# Side-chain replacements in a minibinder against a Rieske domain protein

The target was a Rieske (2Fe-2S) iron-sulfur domain protein from Deinococci.

Target sequence: MTENLIDVGAASDFPDNTMHPLELAGRSVLLVHQGGRFYALENRCTHKAYPLHTGELLEGAVKCEWHGAKFNLETGKPTLPAVKKVRLYDVRVQDGRVLVAIQEA

Starting binder sequence: SEEERAFRAFLRLLRRAIRQGDPALMRNYIKAWLKKNKSKESRRRLLRAIKKMPGSGEAIEIYERLMKEFPPP

In silico complex, binder last:
Amino acid sequence: MTENLIDVGAASDFPDNTMHPLELAGRSVLLVHQGGRFYALENRCTHKAYPLHTGELLEGAVKCEWHGAKFNLETGKPTLPAVKKVRLYDVRVQDGRVLVAIQEA
Amino acid sequence: SEEERAFRAFLRLLRRAIRQGDPALMRNYIKAWLKKNKSKESRRRLLRAIKKMPGSGEAIEIYERLMKEFPPP
């Protein structure tokens, strides 16, 4: 399996406690900066495929605006009404740059 | 400075959200600024910058609603 590390910008370009919808290698990704850590997850609620960035960033989770499902930032685990995890992508900060690992099929 | 660079980053992000017509992004960026920057001066600085942006009317309305929700101490 091949990982493609994509440089999405300087870490200083993404303030703490923000969410950033990105298009990376044809995938809709939500980059989250919270508590000095970066997370990347699929920008799509697994219940009805609505974008997650329109919702609310909670401590440790993103809440979908439409039906209130929450997705854990570390595990992708949902709350009802969603039942499937959201996909996560590895994020690395190297030399002040944020790199998102996208796995090619 | 670090503080100045952070402010410029917020402005770049907000300007992009305004161009895209994405009020959820506008709200999320403005909310993050207000929660981190509680002084009246820093908050006024953001409003002045927003007012200079083309097409900023909706962002100004969002800022005003959020100021009521998260008033300065």
């Amino acid at each position: 399996m091949t990982e493609n590390l994509i440089d999405v910008g300087a870490a200083s370009d993404f303030p703490d406690n923000t969410m950033h919808p990105l298009e990376l290698a044809g995938r809709s990704v939500l980059l989250v900066h919270q508590g000095g850590r970066f997370y990347a997850l699929e920008n799509r609620c697994t219940h009805k495929a609505y974008p997650l960035h329109t919702g609310e960033l909670l401590e440790g989770a993103v809440k979908c605006e439409w039906h209130g499902a929450k997705f854990n930032l570390e595990t992708g685990k949902p709350t009802l009404p969603a039942v499937k995890k959201v996909r996560l992508y590895d994020v690395r900060v190297q030399d002040g740059r944020v790199l998102v690992a996208i796995q090619e099929a | 400075s670090e503080e100045e660079r952070a402010f410029r980053a917020f402005l770049r992000l907000l300007r992009r959200a305004i161009r895209q017509g994405d009020p959820a992004l506008m709200r999320n960026y403005i909310k993050a600024w207000l929660k981190k920057n509680k002084s009246k001066e820093s908050r006024r600085r953001l409003l002045r910058a927003i007012k200079k942006m083309p097409g900023s009317g909706e962002a100004i309305e969002i800022y005003e609603r959020l100021m009521k929700e998260f008033p300065p101490p």

All structures and binding effects described here were predicted by computer, and none was measured in a laboratory.

## F10S

Binding after F10S was predicted to be about the same, so the starting design remained the incumbent. In the binder's first helix, Phe10 had rested against target Pro15 and Thr18, whereas serine only grazed Pro15. The aromatic ring apparently brought little net benefit.

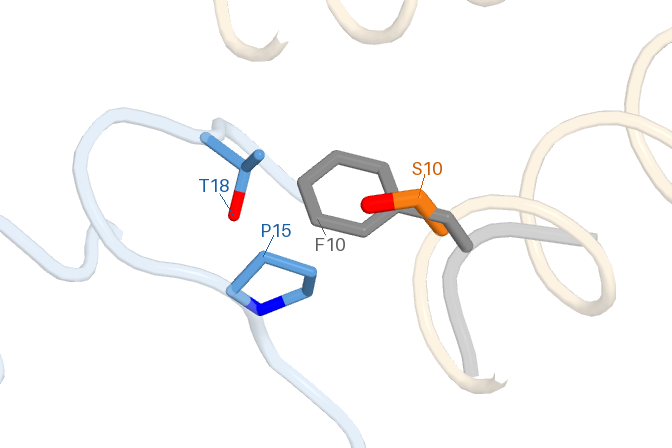
F10S beside target Pro15 and Thr18, with the old side chain gray, the new one orange and target residues blue. Only one of the repeated predictions is pictured each time, with dashes for its possible hydrogen bonds; the description keeps to bonds found in a majority of the models.

## D22L

With D22L in place, the binder was predicted to underperform the incumbent. Asp22, in a binder loop, had hydrogen-bonded to target His53. Leucine's side chain cannot do that, and may suit this polar spot poorly, although the mutant could not be placed reliably on the target.

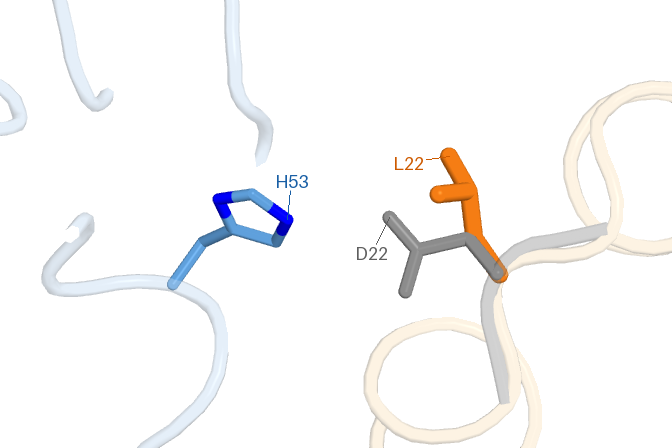
D22L overlaid on the incumbent's pose, near target His53.

## R27H/A32Y

For R27H/A32Y, the computed call was weaker binding. In the binder's second helix, Arg27 had brushed target Thr54, and Ala32 had lightly touched target Asn17 and Thr18. The mutant's position was uncertain. Tyrosine may have crowded the interface, but the effects of the two replacements could not be separated.

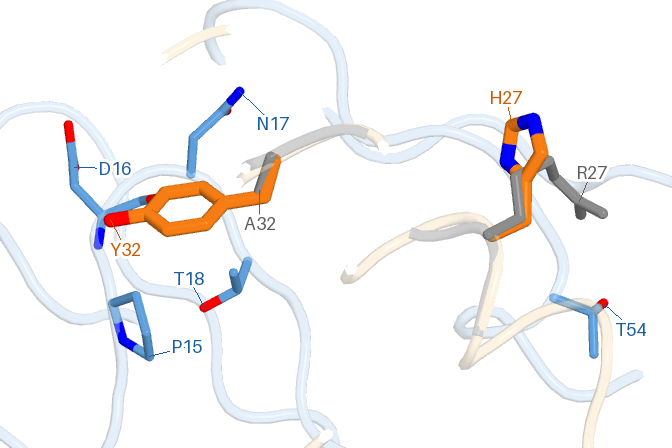
R27H/A32Y overlaid on the incumbent's pose, with target residues including Asn17, Thr18 and Thr54.

## L13S

Predicted binding after L13S was weaker. Leu13, in the binder's first helix, had nestled against the rings of target Pro15 and His20. Small, polar serine probably could not cover that surface, and no dependable bound arrangement emerged.

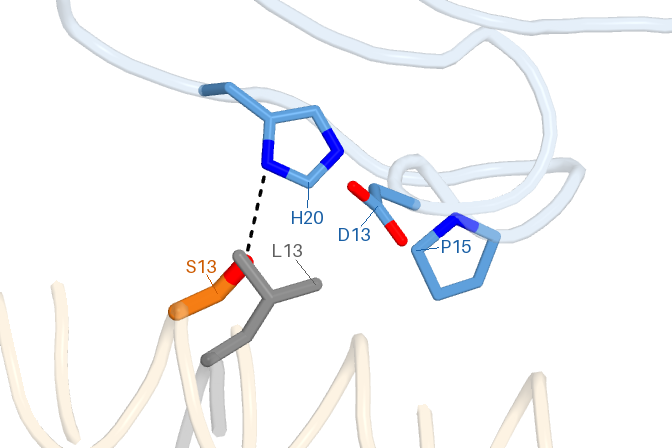
L13S beside target Asp13, Pro15 and His20.

## N28Y

Carrying N28Y, the binder fell behind the incumbent in predicted binding. Asn28, in its second helix, had hydrogen-bonded to the backbone of target His53. A bulky ring may not fit where a compact amide approached the main chain, though the mutant's contacts were too uncertain to confirm this.

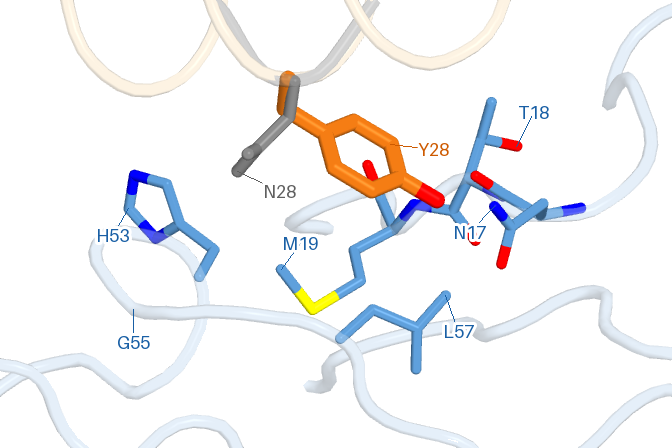
N28Y overlaid on the incumbent's pose, with target residues including Asn17, Met19 and His53.

## R27F

The prediction for R27F came out worse, with no clear placement on the target. Binder Arg27 had only skimmed target Thr54, so its contacts did little to explain the loss. Perhaps this peripheral position suited a flexible, charged side chain better than a hydrophobic ring.

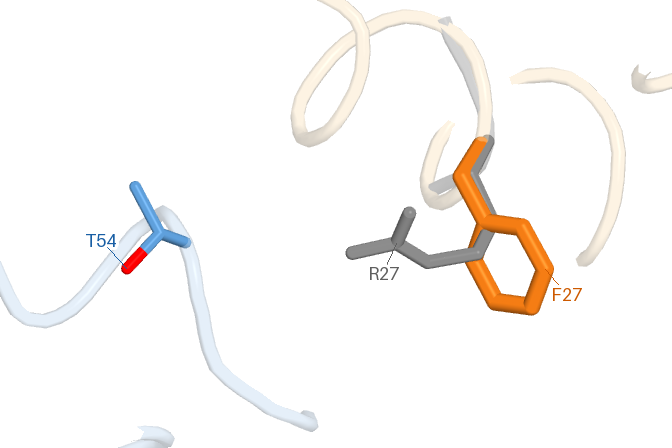
R27F overlaid on the incumbent's pose, near target Thr54.

## R5A/L25F

Binding after R5A/L25F was computed to be weaker, and the mutant's pose was unresolved. Arg5, in the binder's first helix, had made no lasting contact, while Leu25, in its second, had pressed against target Pro21 and His53. A poor fit for phenylalanine was plausible, but neither replacement was tried alone.

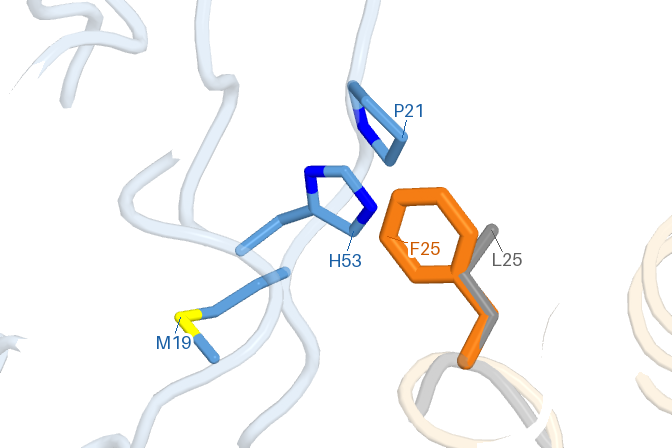
L25F overlaid on the incumbent's pose, near target Met19, Pro21 and His53.

## F10I

With F10I in place, the binder was predicted to outbind the incumbent, and took over that role. Binder Ile10 kept the contact with target Pro15 and gave up Thr18, while binder Arg12 gained packing against target Asp13. A more compact hydrophobic side chain may have let the first helix settle better while preserving the packing that serine had mostly lost.

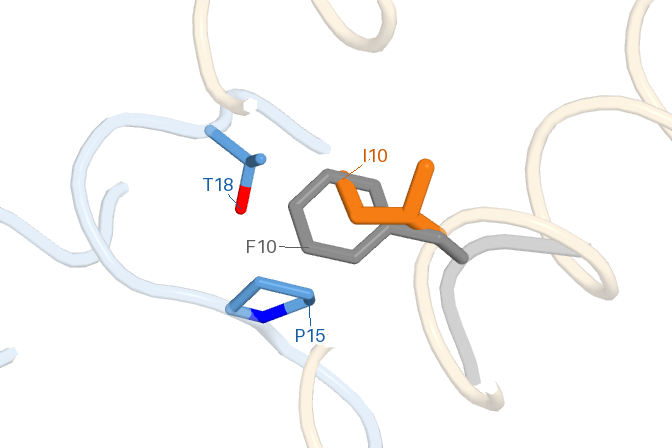
F10I beside target Pro15 and Thr18.

## K40R/E61A

For K40R/E61A, the computed call was better, and both replacements were carried forward. These positions, in the binder's third and fourth helices respectively, had no persistent contact with the target before or after. Elsewhere, binder Asn28 gained packing against target Met19. The benefit was presumably indirect and could not be assigned to either replacement.

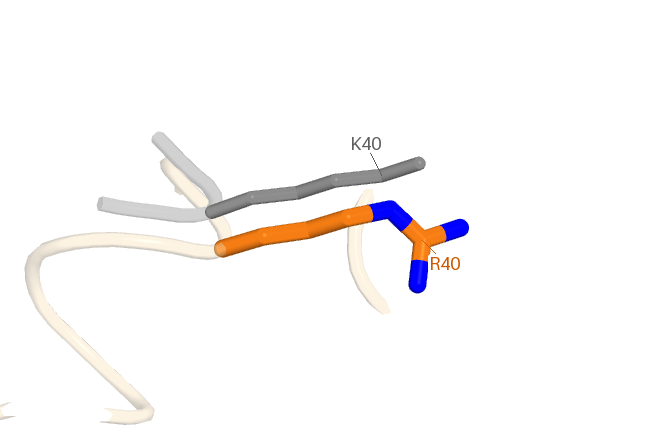
K40R, with no target residue close enough to be drawn.

## N28H

Modelled binding after N28H was far weaker. In the incumbent, binder Asn28 now lay against target Met19 and hydrogen-bonded to its backbone. Histidine can also form hydrogen bonds, but its ring probably could not reproduce the amide's geometry. The mutant had no trustworthy pose.

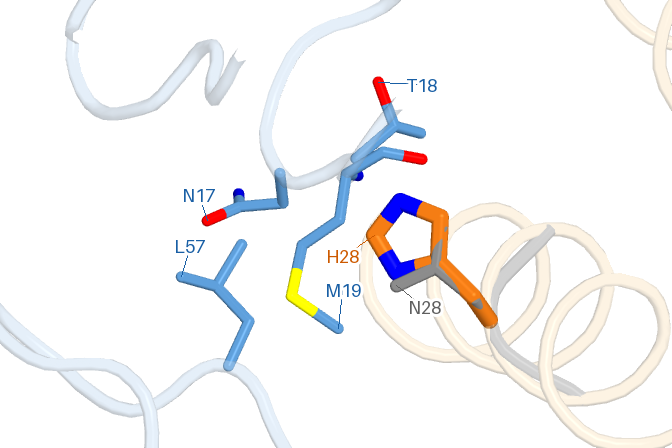
N28H overlaid on the incumbent's pose, near target Asn17, Thr18, Met19 and Leu57.

## N28L

With N28L, the binder was predicted to fall far short of the incumbent, and its placement was uncertain. Leucine is closer to asparagine in size, but its side chain cannot hydrogen-bond to the backbone of target Met19. Alongside the tyrosine and histidine results, this suggested that binder position 28 needed both compactness and polarity.

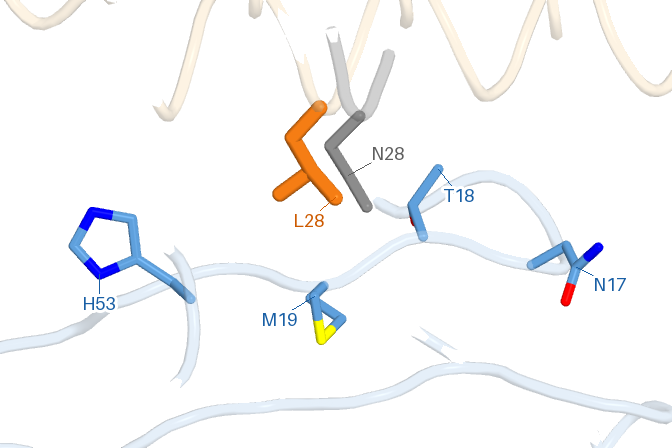
N28L beside target Asn17, Thr18, Met19 and His53.

## A9D

The verdict on A9D was much weaker predicted binding, without a reliable bound structure. Ala9, in the binder's first helix, had sat against target Asp13 and Pro15. Aspartate probably brought unwelcome bulk and a negative charge next to the target's own carboxylate.

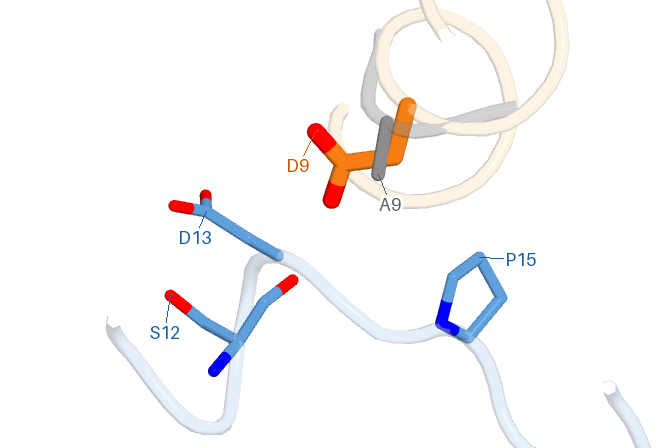
A9D beside target Ser12, Asp13 and Pro15.

## R27T

Binding after R27T was predicted to weaken. By this stage, binder Arg27 hydrogen-bonded to the backbone of target Thr54. Threonine made no consistent contact, and binder Asn28 also lost its packing against target Met19. Arginine's long reach and polar tip may have supplied what neither threonine nor phenylalanine could.

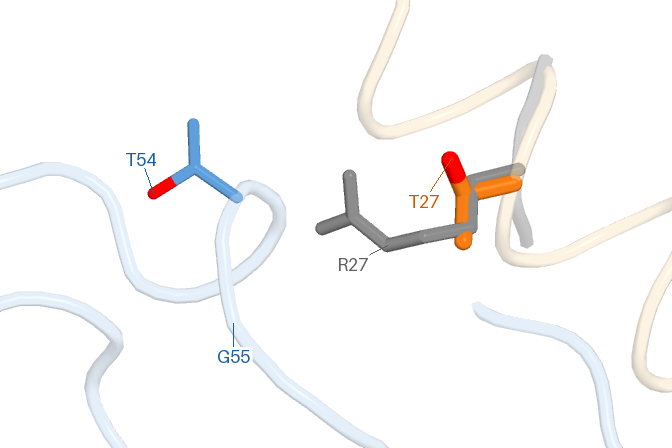
R27T near target Thr54 and Gly55.

## Y29H

With Y29H in place, the modelled binder trailed the incumbent by a wide margin. Tyr29, in its second helix, had lain across target Thr18 and His20 and hydrogen-bonded to the Met19 backbone. Histidine was probably too short to do both jobs, though the mutant's own contacts could not be established.

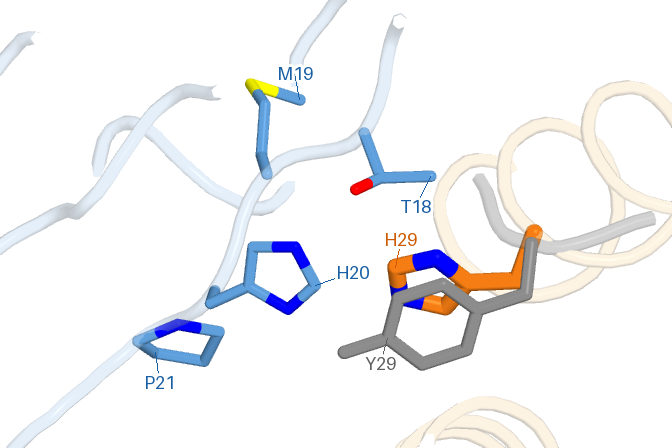
Y29H beside target Thr18, Met19, His20 and Pro21.

## D22E

For D22E, the computed call was far better, making this mutant the incumbent. Binder Glu22 retained the hydrogen bond to target His53, and the gains appeared along the binder's second helix. There, Leu25 met target Met19, while Arg27 and Asn28 hydrogen-bonded to the backbones of target Gly55 and Asn17, respectively. The extra methylene may have given that helix room to seat more fully.

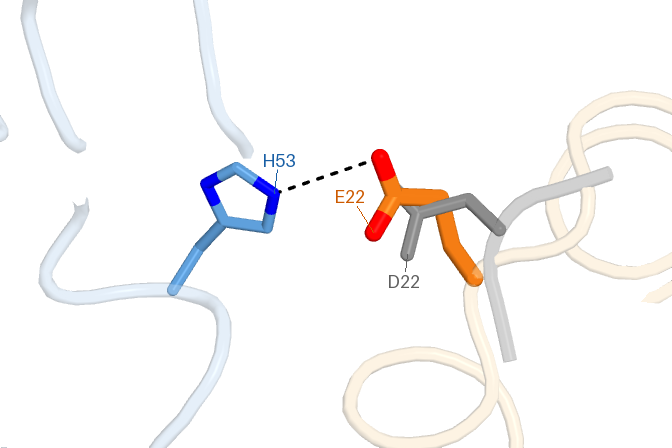
D22E beside target His53.

## E22Q

Predicted binding after E22Q was essentially unchanged, and the binder kept Glu22. Glutamine made only glancing contact with target His53, so neither the charge nor that hydrogen bond seemed essential. Across the residues tried here, a longer polar side chain was the likeliest advantage.

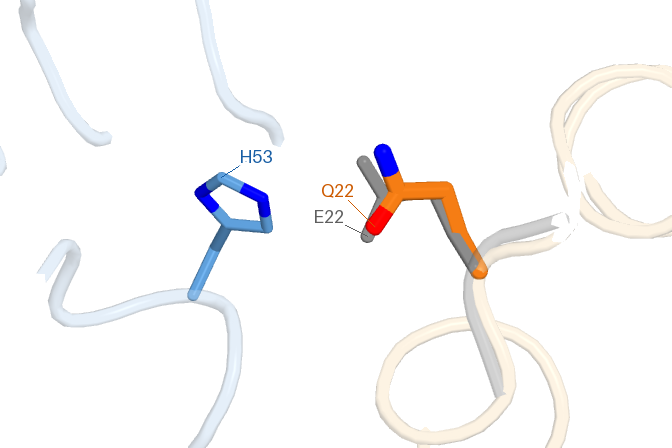
E22Q beside target His53.

## L13Y

With L13Y in place, the binder was predicted to roughly match the incumbent, so Leu13 stayed. Tyrosine preserved the packing against target Pro15 and His20 and added a hydrogen bond to the Asp13 backbone. Binder Arg5 also engaged target Ser12 and formed a salt bridge with target Asp13. However, binder Arg12 lost its own bridge to that aspartate, and binder Arg27 lost its bond to target Gly55. The gains and losses may have cancelled.

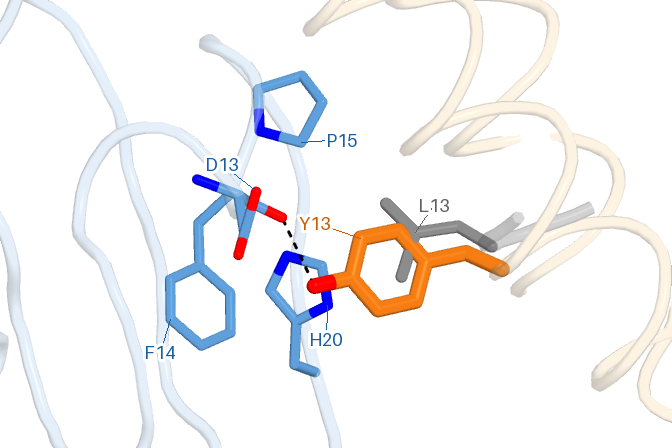
L13Y beside target Asp13, Phe14, Pro15 and His20.

## I10W

The prediction for I10W was far worse, and the binder kept Ile10. Tryptophan contacted target Pro15 and reached Thr18, as phenylalanine once had. Meanwhile, binder Ala9 lost its packing against target Pro15, as did binder Leu25 against target Met19. The large ring may have propped its neighbors away from the surface.

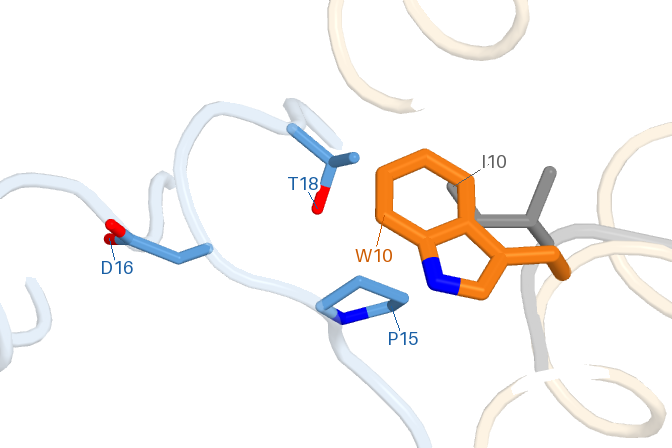
I10W beside target Pro15, Asp16 and Thr18.

## The final design: F10I/D22E/K40R/E61A

The best design overall was the incumbent established by D22E. It was predicted to bind far better than the starting design, with a confidently modelled interface.

Final binder sequence: SEEERAFRAILRLLRRAIRQGEPALMRNYIKAWLKKNKSRESRRRLLRAIKKMPGSGEAIAIYERLMKEFPPP

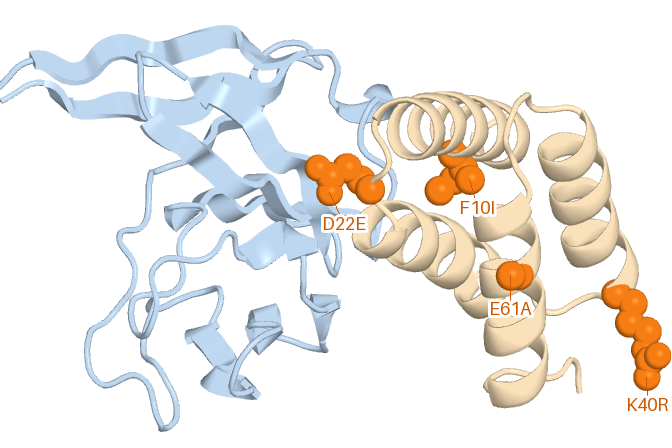
The final complex, with the target pale blue, the binder pale orange and side chains that differ from the start as orange spheres.

## What this target wants from a binder

The predictions favored close packing and hydrogen bonds to the target's backbone. In the binder's first helix, that meant small Ala9 and medium-sized, hydrophobic Ile10 against target Pro15, with leucine or tyrosine at position 13 covering target Pro15 and His20. In its second helix, Asn28 bonded to the target backbone at Asn17 and Met19, Tyr29 at Met19, and the long Arg27 at Gly55. Binder Leu25 covered target Met19, Pro21 and His53, and loop position 22 did best with glutamate or glutamine. Binder Arg12 and Lys31 formed salt bridges with target Asp13 and Glu56, respectively, although neither was tested by replacement.

The predictions argued against aspartate at binder position 9, tryptophan at 10, serine at 13 and leucine at 22, and against every replacement tried for Arg27, Asn28 or Tyr29. Overall, they favored side chains sized to let both helices stay in contact with the target.